A tyrosine on a surface loop marks this site on Cu-Zn superoxide dismutase 1 from Salmonella typhimurium. Further loops and a few hydrophobic strand residues complete the surface facing our 76-residue minibinder. All structures and binding effects here are computed, with a model judging each interface in place of an experiment.

Target sequence: ENTLTVKMNDALSSGTGENIGEITVSETPYGLLFTPHLNGLTPGIHGFHVHTNPSCMPGMKDGKEVPALMAGGHLDPEKTGKHLGPYNDKGHLGDLPGLVVNADGTATYPLLAPRLKSLSELKGHSLMIHKGGDNYSDKPAPLGGGGARFACGVIEK

Starting binder: MSRRFRRRLERALRRLFRRRGYDRGFRIEDFVSFAYDRLGDRGPSVAESSERQALALAINIALVRRLEAEEERRRQ

The two are predicted to dock like this:
Amino acid sequence: ENTLTVKMNDALSSGTGENIGEITVSETPYGLLFTPHLNGLTPGIHGFHVHTNPSCMPGMKDGKEVPALMAGGHLDPEKTGKHLGPYNDKGHLGDLPGLVVNADGTATYPLLAPRLKSLSELKGHSLMIHKGGDNYSDKPAPLGGGGARFACGVIEK
Amino acid sequence: MSRRFRRRLERALRRLFRRRGYDRGFRIEDFVSFAYDRLGDRGPSVAESSERQALALAINIALVRRLEAEEERRRQ
Repeated sequence: ENTLTVKMNDALSSGTGENIGEITVSETPYGLLFTPHLNGLTPGIHGFHVHTNPSCMPGMKDGKEVPALMAGGHLDPEKTGKHLGPYNDKGHLGDLPGLVVNADGTATYPLLAPRLKSLSELKGHSLMIHKGGDNYSDKPAPLGGGGARFACGVIEK
Repeated sequence: MSRRFRRRLERALRRLFRRRGYDRGFRIEDFVSFAYDRLGDRGPSVAESSERQALALAINIALVRRLEAEEERRRQ
């Protein structure tokens, strides 16, 4: 079966941190299925998105090192400029269902992204797990309120 | 989760299971339209933000369970 595996690492201001596991992606009749096998995360729901660039390196913004800044923004080939969640055609294509982290810090429950159909749509981009959640709106905080970038993985071409 | 939100979610799931063609394949467009109408494009309050997260979680669970059920049927 055709699948793609993305290794996920802590995103640090100093660079790439420890490996926290991987996310396997497969094609289904309902969209791409993301199956996490991760640990070392804080319990709850984290913002989870495809980012434009195939880089998880930090960058400089306003004189500060920012984790995974080189990944760029959420994948948005139609240039919608809007954070509207995985079930709304008028927003970022890369906006995925939030990542569910168990009380023990593991993430194992699959996420189905119905707007993404083929693994080829992911290649040359990156996967990002944010410190905060996702309310699928640009209000009250931008980009669903996910905030800082916690973990990142490059999706090789 | 408010009782109003829970009842709407339950109705949506029942409707999803009863839609024509559902036993052969999930109609993603119908599910997306429902989620869009419920969530809207207005700015949410704090309480509405929690409900939006819960709705999205429920939708994902329903989609995953639908996929699992289809996998089970194909093996039989």

That tyrosine is the target's Tyr87, and Ile59 and Leu63 of the binder's third helix rest against it. Between them, Asn60 hydrogen-bonds to the target backbone at Pro110 and Leu112. Each variant is built on, and compared with, the best design so far, called the template. Substitutions are always in the binder.

## Variant 1: Gln53Glu

What does an acid do in helix 3?

Prediction: Gln53Glu is harmless, and the template stays. Glu53 adds packing on target Ile45 and a hydrogen bond to the Asp134 backbone, but binder Ser49 lets go of target Asn135, perhaps cancelling the gain.

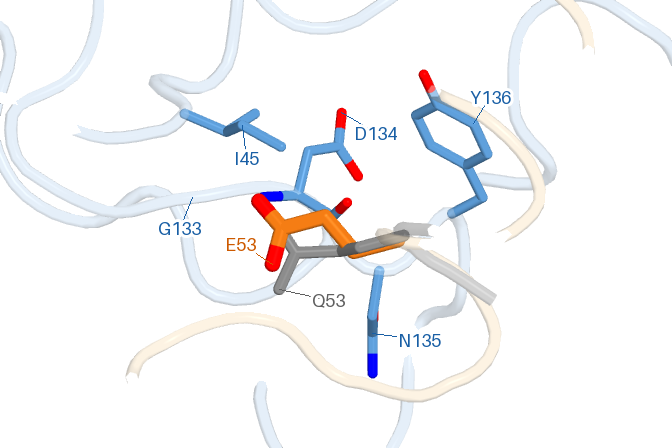
Gln53Glu, with the old side chain gray, the new one orange, and target Ile45 and Gly133 through Tyr136 blue. Only one of the repeated predictions is pictured each time, with dashes for its possible hydrogen bonds; the description keeps to bonds found in a majority of the models.

## Variant 2: Phe26Tyr + Ile59Met

How does a loop hydroxyl combine with a more flexible helix 3 side chain?

Prediction: The pair scores below the template. Position 26 still has no lasting target contact, and Met59 meets target Tyr87 as isoleucine did. The binder shifts, however, and its Arg52 loses hydrogen bonds to the target backbone at Asn135 and Tyr136, a possible cost.

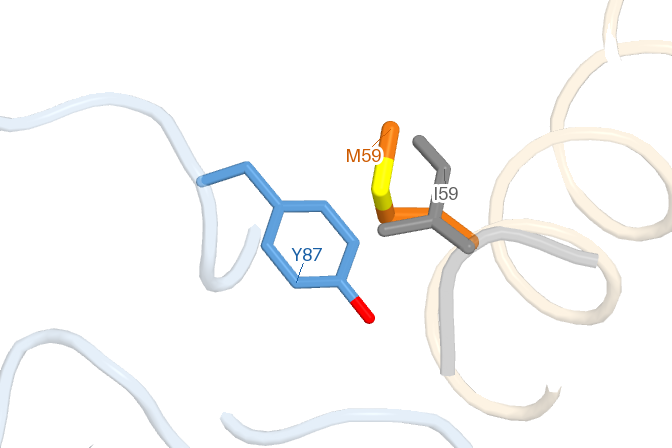
Ile59Met beside target Tyr87.

## Variant 3: Gly25Leu + Pro44Glu + Gln53His

What if two loop substitutions accompany a histidine in helix 3?

Prediction: The calculation disfavors them. Leu25 reaches target Tyr30, and His53 hydrogen-bonds to the backbone of target Asp134 and Asn135. But position 44 leaves target Ser137, and binder Arg52 trades its backbone bonds for other contacts. New contacts do not guarantee a better design.

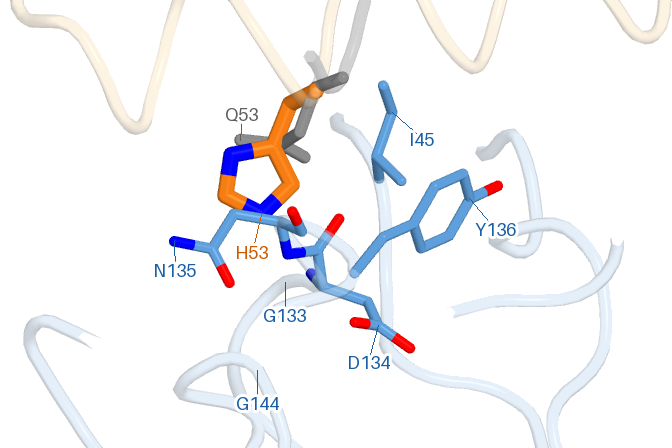
Gln53His among target Ile45, Gly133 through Tyr136, and Gly144.

## Variant 4: Val32Tyr + Ala35Tyr + Ile59Trp

How do three aromatics fare across helices 2 and 3?

Prediction: Together they are harmful. Tyr32 joins Trp59 against target Tyr87, while Tyr35 loses alanine's faint touch there. Packing around Tyr87 increases, so the contacts do not explain the decline.

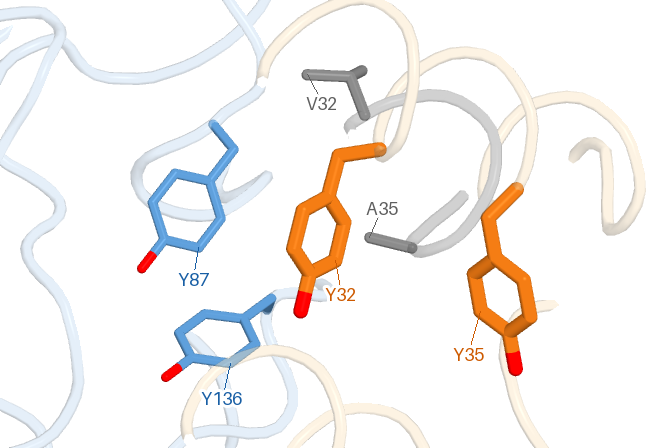
Val32Tyr + Ala35Tyr near target Tyr87 and Tyr136, with the old binder overlaid on the new pose.

## Variant 5: Ile28Val + Val32Tyr + Asn60Val

What happens when helix 2 changes twice and helix 3 trades an amide for valine?

Prediction: This variant scores far below the template. The model cannot place the binder reliably. Valine's side chain cannot make Asn60's hydrogen bonds to the target backbone, and the other two positions had no stable contacts to lose. Asn60Val is therefore the main suspect, though it is not tested alone.

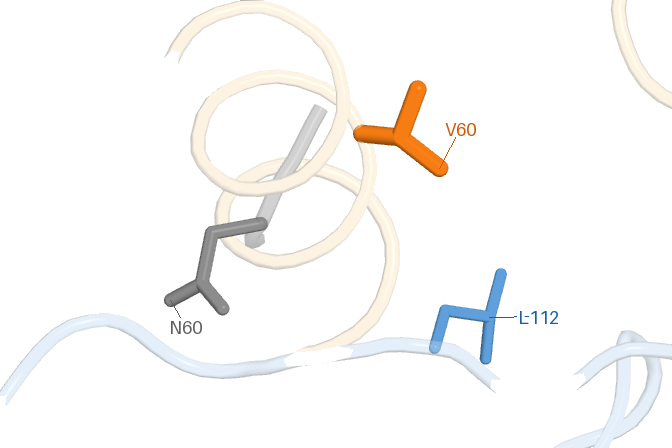
Asn60Val near target Leu112, with the old binder overlaid on the new pose.

## Variant 6: Pro44Gly

Does it matter if a rigid loop residue becomes flexible?

Prediction: Pro44Gly scores level with the template, which is kept. Contact with target Ser137 disappears, as do binder Arg52's backbone bonds. New contacts may compensate, including a hydrogen bond from binder Arg19 to the backbone of target Tyr87.

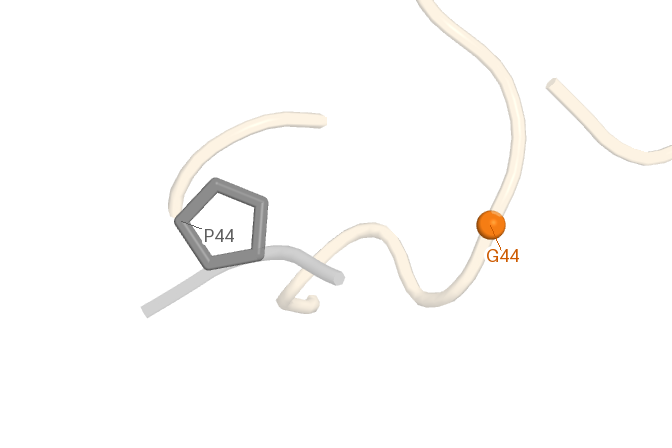
Pro44Gly, with the old binder overlaid on the new pose and no target residue near enough to draw.

## Variant 7: Arg42Phe + Gln53Glu

What if Glu53 returns alongside a phenylalanine in helix 2?

Prediction: The pair is strongly favored and becomes the template. Arg42 had no lasting partner, whereas Phe42 lies against target Val100 and Tyr109. Glu53 again bonds to the target's Asp134 backbone. The binder repositions, and its Ser45 gains a hydrogen bond to the backbone of target Val101.

Since Gln53Glu alone was neutral, Phe42 probably drives the gain, possibly with help from Glu53. A nonpolar ring can cover this hydrophobic patch without the cost of burying a charge.

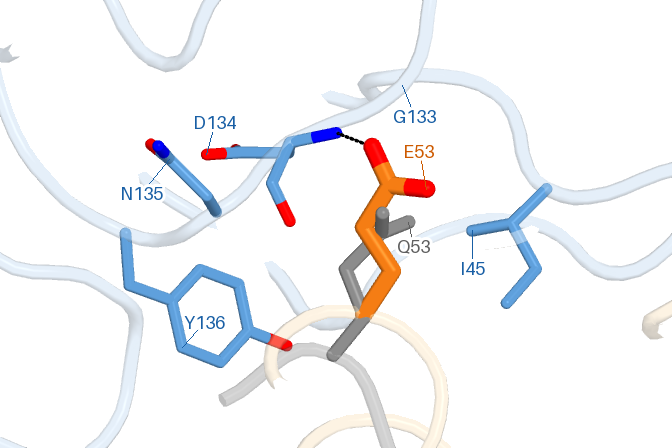
Gln53Glu with target Ile45 and Gly133 through Tyr136.

## Variant 8: Tyr22Glu + Arg38Phe + Ala56Met

How does a loop acid combine with two large hydrophobic helix residues?

Prediction: The combination is harmful. Glu22 adds a hydrogen bond to target Tyr30, Phe38 settles on target Tyr109, and Met56 spans target Tyr87 and Tyr136. Yet binder Arg20 loses its salt bridge to target Asp89, and binder Leu63 leaves target Leu112. Extra bulk at 56 may disturb the helix's fit.

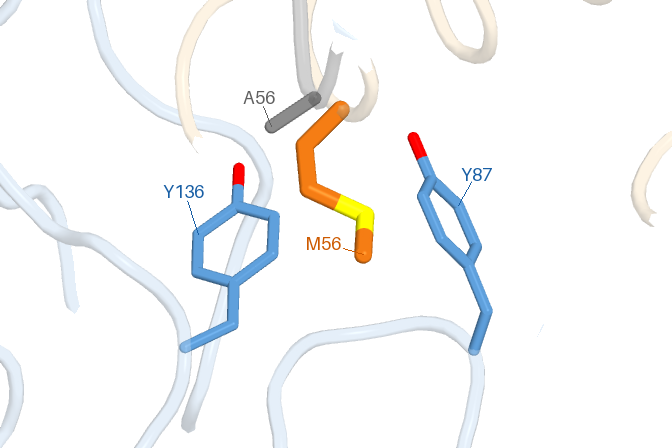
Ala56Met with target Tyr87 and Tyr136.

## Variant 9: Ala54Lys

What does a long, positive side chain do in helix 3?

Prediction: Ala54Lys is helpful and is carried forward. Like alanine, lysine only grazes target Ile45. Elsewhere, binder Arg38 closes on target Tyr109, and binder Ser45 swaps its bond to target Val101 for packing on Asn102. The effect may be indirect, as the contacts offer no clear cause.

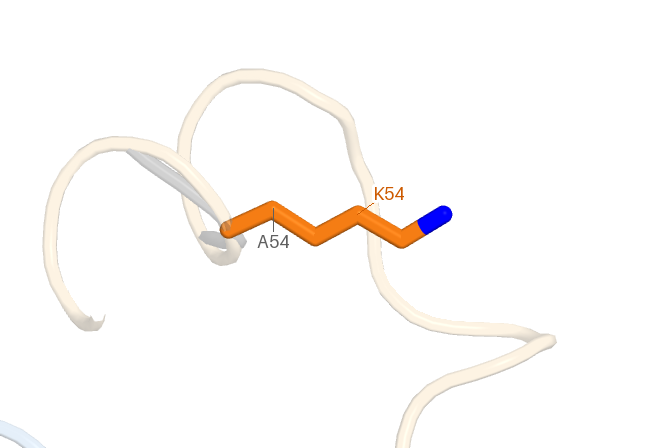
Ala54Lys, with no target residue near enough to draw.

## Variant 10: Arg20Tyr + Arg74Ile

What follows from replacing arginines in helices 1 and 3?

Prediction: The calculation is indifferent, so the template stands. Tyr20 keeps contact with target Pro114 but gives up the Asp89 salt bridge, which appears dispensable. Ile74 loses only a glancing touch on target Pro29.

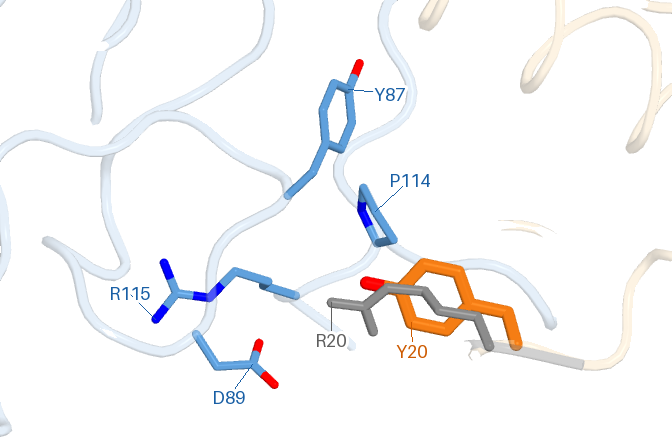
Arg20Tyr with target Tyr87, Asp89, Pro114 and Arg115.

## Variant 11: Arg38Gln

Does charge matter at this helix 2 position?

Prediction: Arg38Gln is harmless but is not adopted. Glutamine leans on target Tyr109 as arginine did, suggesting that this contact needs no positive charge.

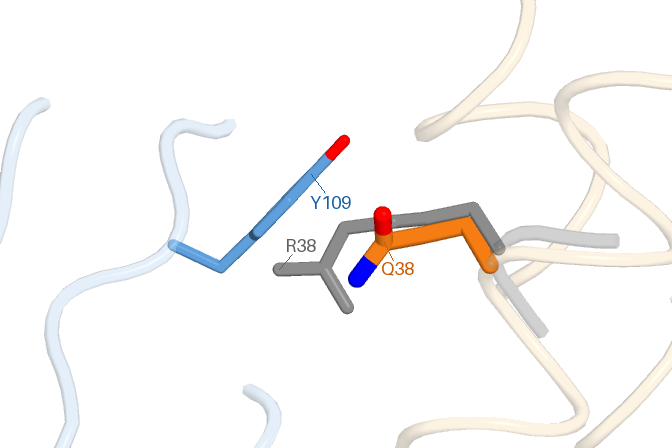
Arg38Gln beside target Tyr109.

## Variant 12: Tyr22Leu + Asp37Arg + Ala56Gly

What about two smaller residues and a charge reversal?

Prediction: This set scores above the template and replaces it. Leu22 preserves the loop's contact with target Tyr30, while Arg37 in helix 2, like the aspartate, has no regular partner. Gly56 only brushes target Tyr87 and Tyr136, and binder Ser49 gains contact with target Ile45. Less bulk might let the binder settle, but no single substitution can claim the credit.

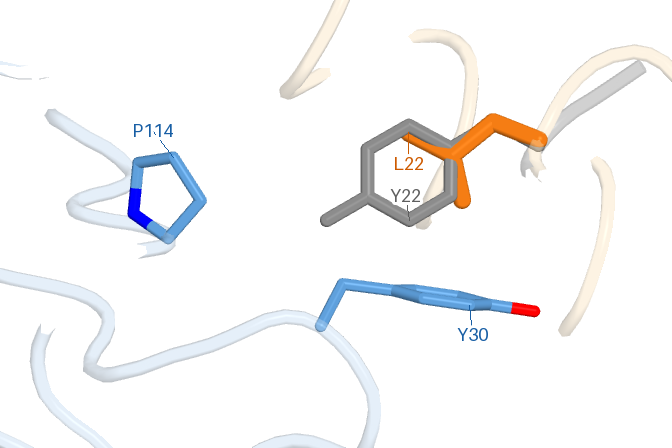
Tyr22Leu with target Tyr30 and Pro114.

## Variant 13: Arg38Phe + Ser45Leu + Arg52His

What if rings replace two helix arginines and a loop serine becomes leucine?

Prediction: The trio is disfavored. Phe38 stays on target Tyr109. Leu45 touches target Pro43, Gly44, Val101 and Asn102 but loses the backbone-to-backbone hydrogen bond with Gly44. His52 lacks arginine's bond to the target's Asn135 backbone, and binder Phe42 leaves Tyr109. These losses plausibly outweigh the new packing.

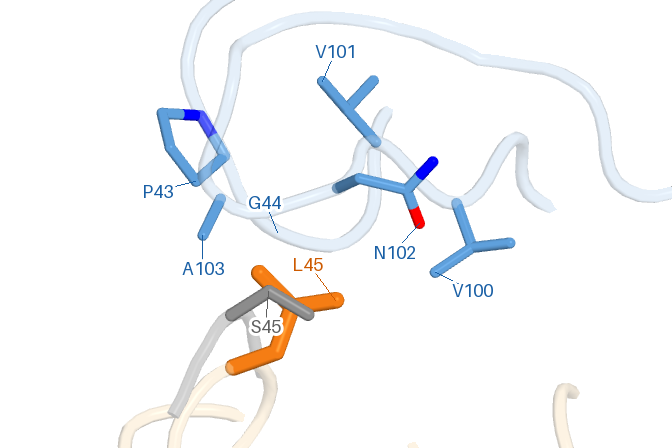
Ser45Leu among target Pro43, Gly44 and Val100 through Ala103.

## Variant 14: Arg20Leu + Ser45Ala

How does alanine fare in that loop, with leucine in helix 1?

Prediction: The pair is neutral, leaving the template unchanged. Ala45 retains the backbone bond to target Gly44 and the packing on Asn102 and Ala103, so serine's hydroxyl seems optional. Leu20 stays on target Pro114 without the salt bridge.

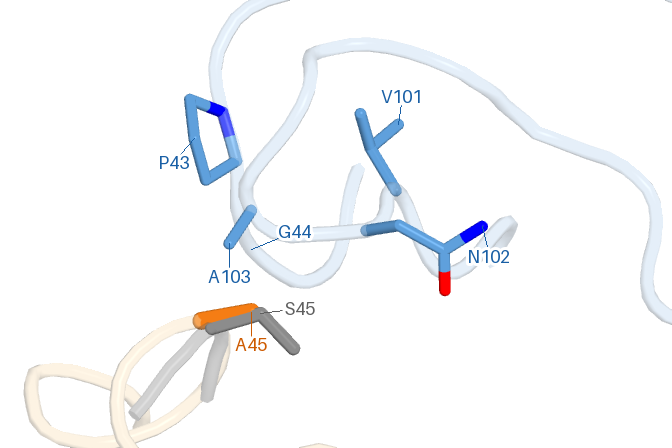
Ser45Ala with target Pro43, Gly44 and Val101 through Ala103.

## Variant 15: Arg38Glu + Val46Ile

What do an acid in helix 2 and a slightly larger loop residue change?

Prediction: They score alongside the template and are not kept. Glu38 nearly loses target Tyr109, while Ile46 meets target Ile45 as valine did. A new salt bridge from binder Arg19 to target Asp89 may offset any cost.

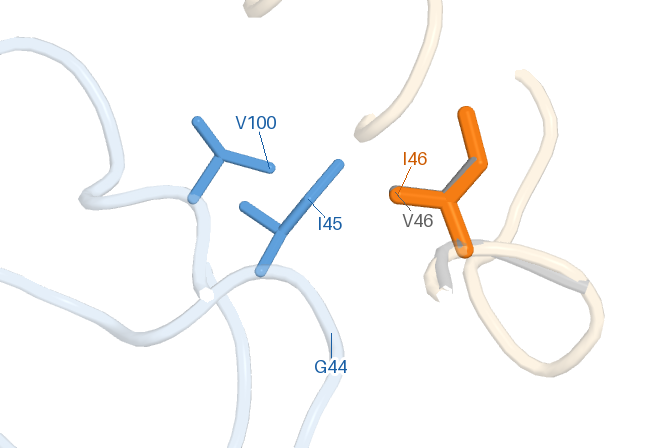
Val46Ile with target Gly44, Ile45 and Val100.

## Variant 16: Leu63Tyr

How does an aromatic ring sit at this point on helix 3?

Prediction: Leu63Tyr is harmless, and the template keeps leucine. Both side chains contact target Tyr87, Leu112 and Pro114, suggesting room for a ring but no reward for it.

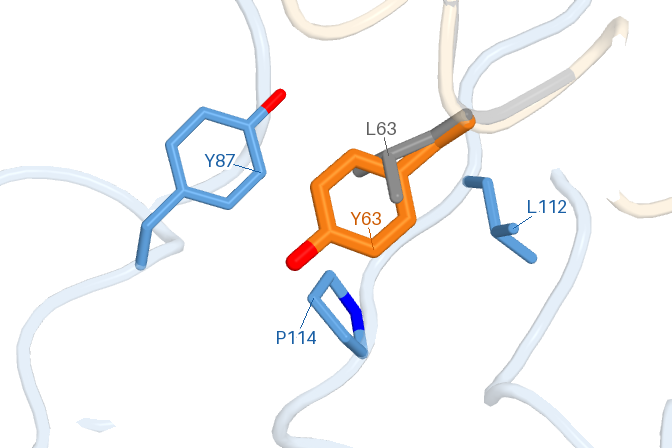
Leu63Tyr with target Tyr87, Leu112 and Pro114.

## What this target wants

The best design is variant 12, which scores far above the start and carries Tyr22Leu + Asp37Arg + Arg42Phe + Gln53Glu + Ala54Lys + Ala56Gly.

Final binder: MSRRFRRRLERALRRLFRRRGLDRGFRIEDFVSFAYRRLGDFGPSVAESSEREKLGLAINIALVRRLEAEEERRRQ

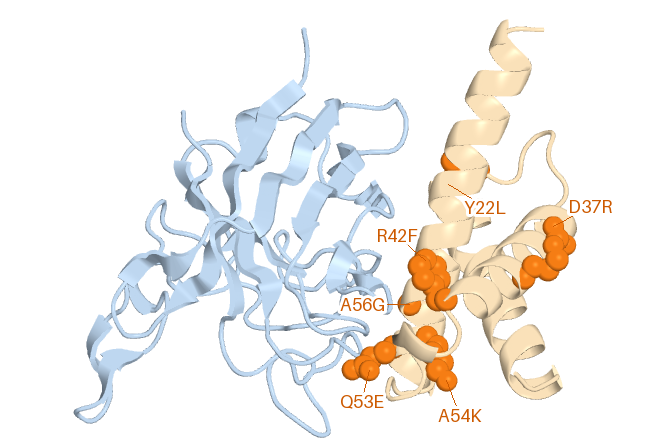
The final complex, with the target pale blue, the binder pale orange, and side chains that differ from the start as orange spheres.

The predictions favor hydrophobic coverage, most clearly binder Phe42 on target Val100 and Tyr109. Along helix 3, Leu57 meets target Ile45 and Val100, Ile59 and Leu63 cover target Tyr87, and Leu67 joins the loop's Leu22 at target Tyr30.

They also favor polar groups that reach the target's backbone: binder Asn60 to Pro110 and Leu112, Arg52 to Asn135, and Glu53 to Asp134. A small residue at binder position 45 preserves the bond with target Gly44. Lysine is preferred to alanine at 54 for unclear reasons, while positions 20, 38, 46 and 63 tolerate some variation.

The calculations argue against removing the binder's Asn60 amide, shortening Arg52, adding bulk at 45 or 56, or loading aromatics around target Tyr87. Each warning is an inference from combined substitutions, but together they suggest that extra packing is a poor trade if it disturbs the existing fit.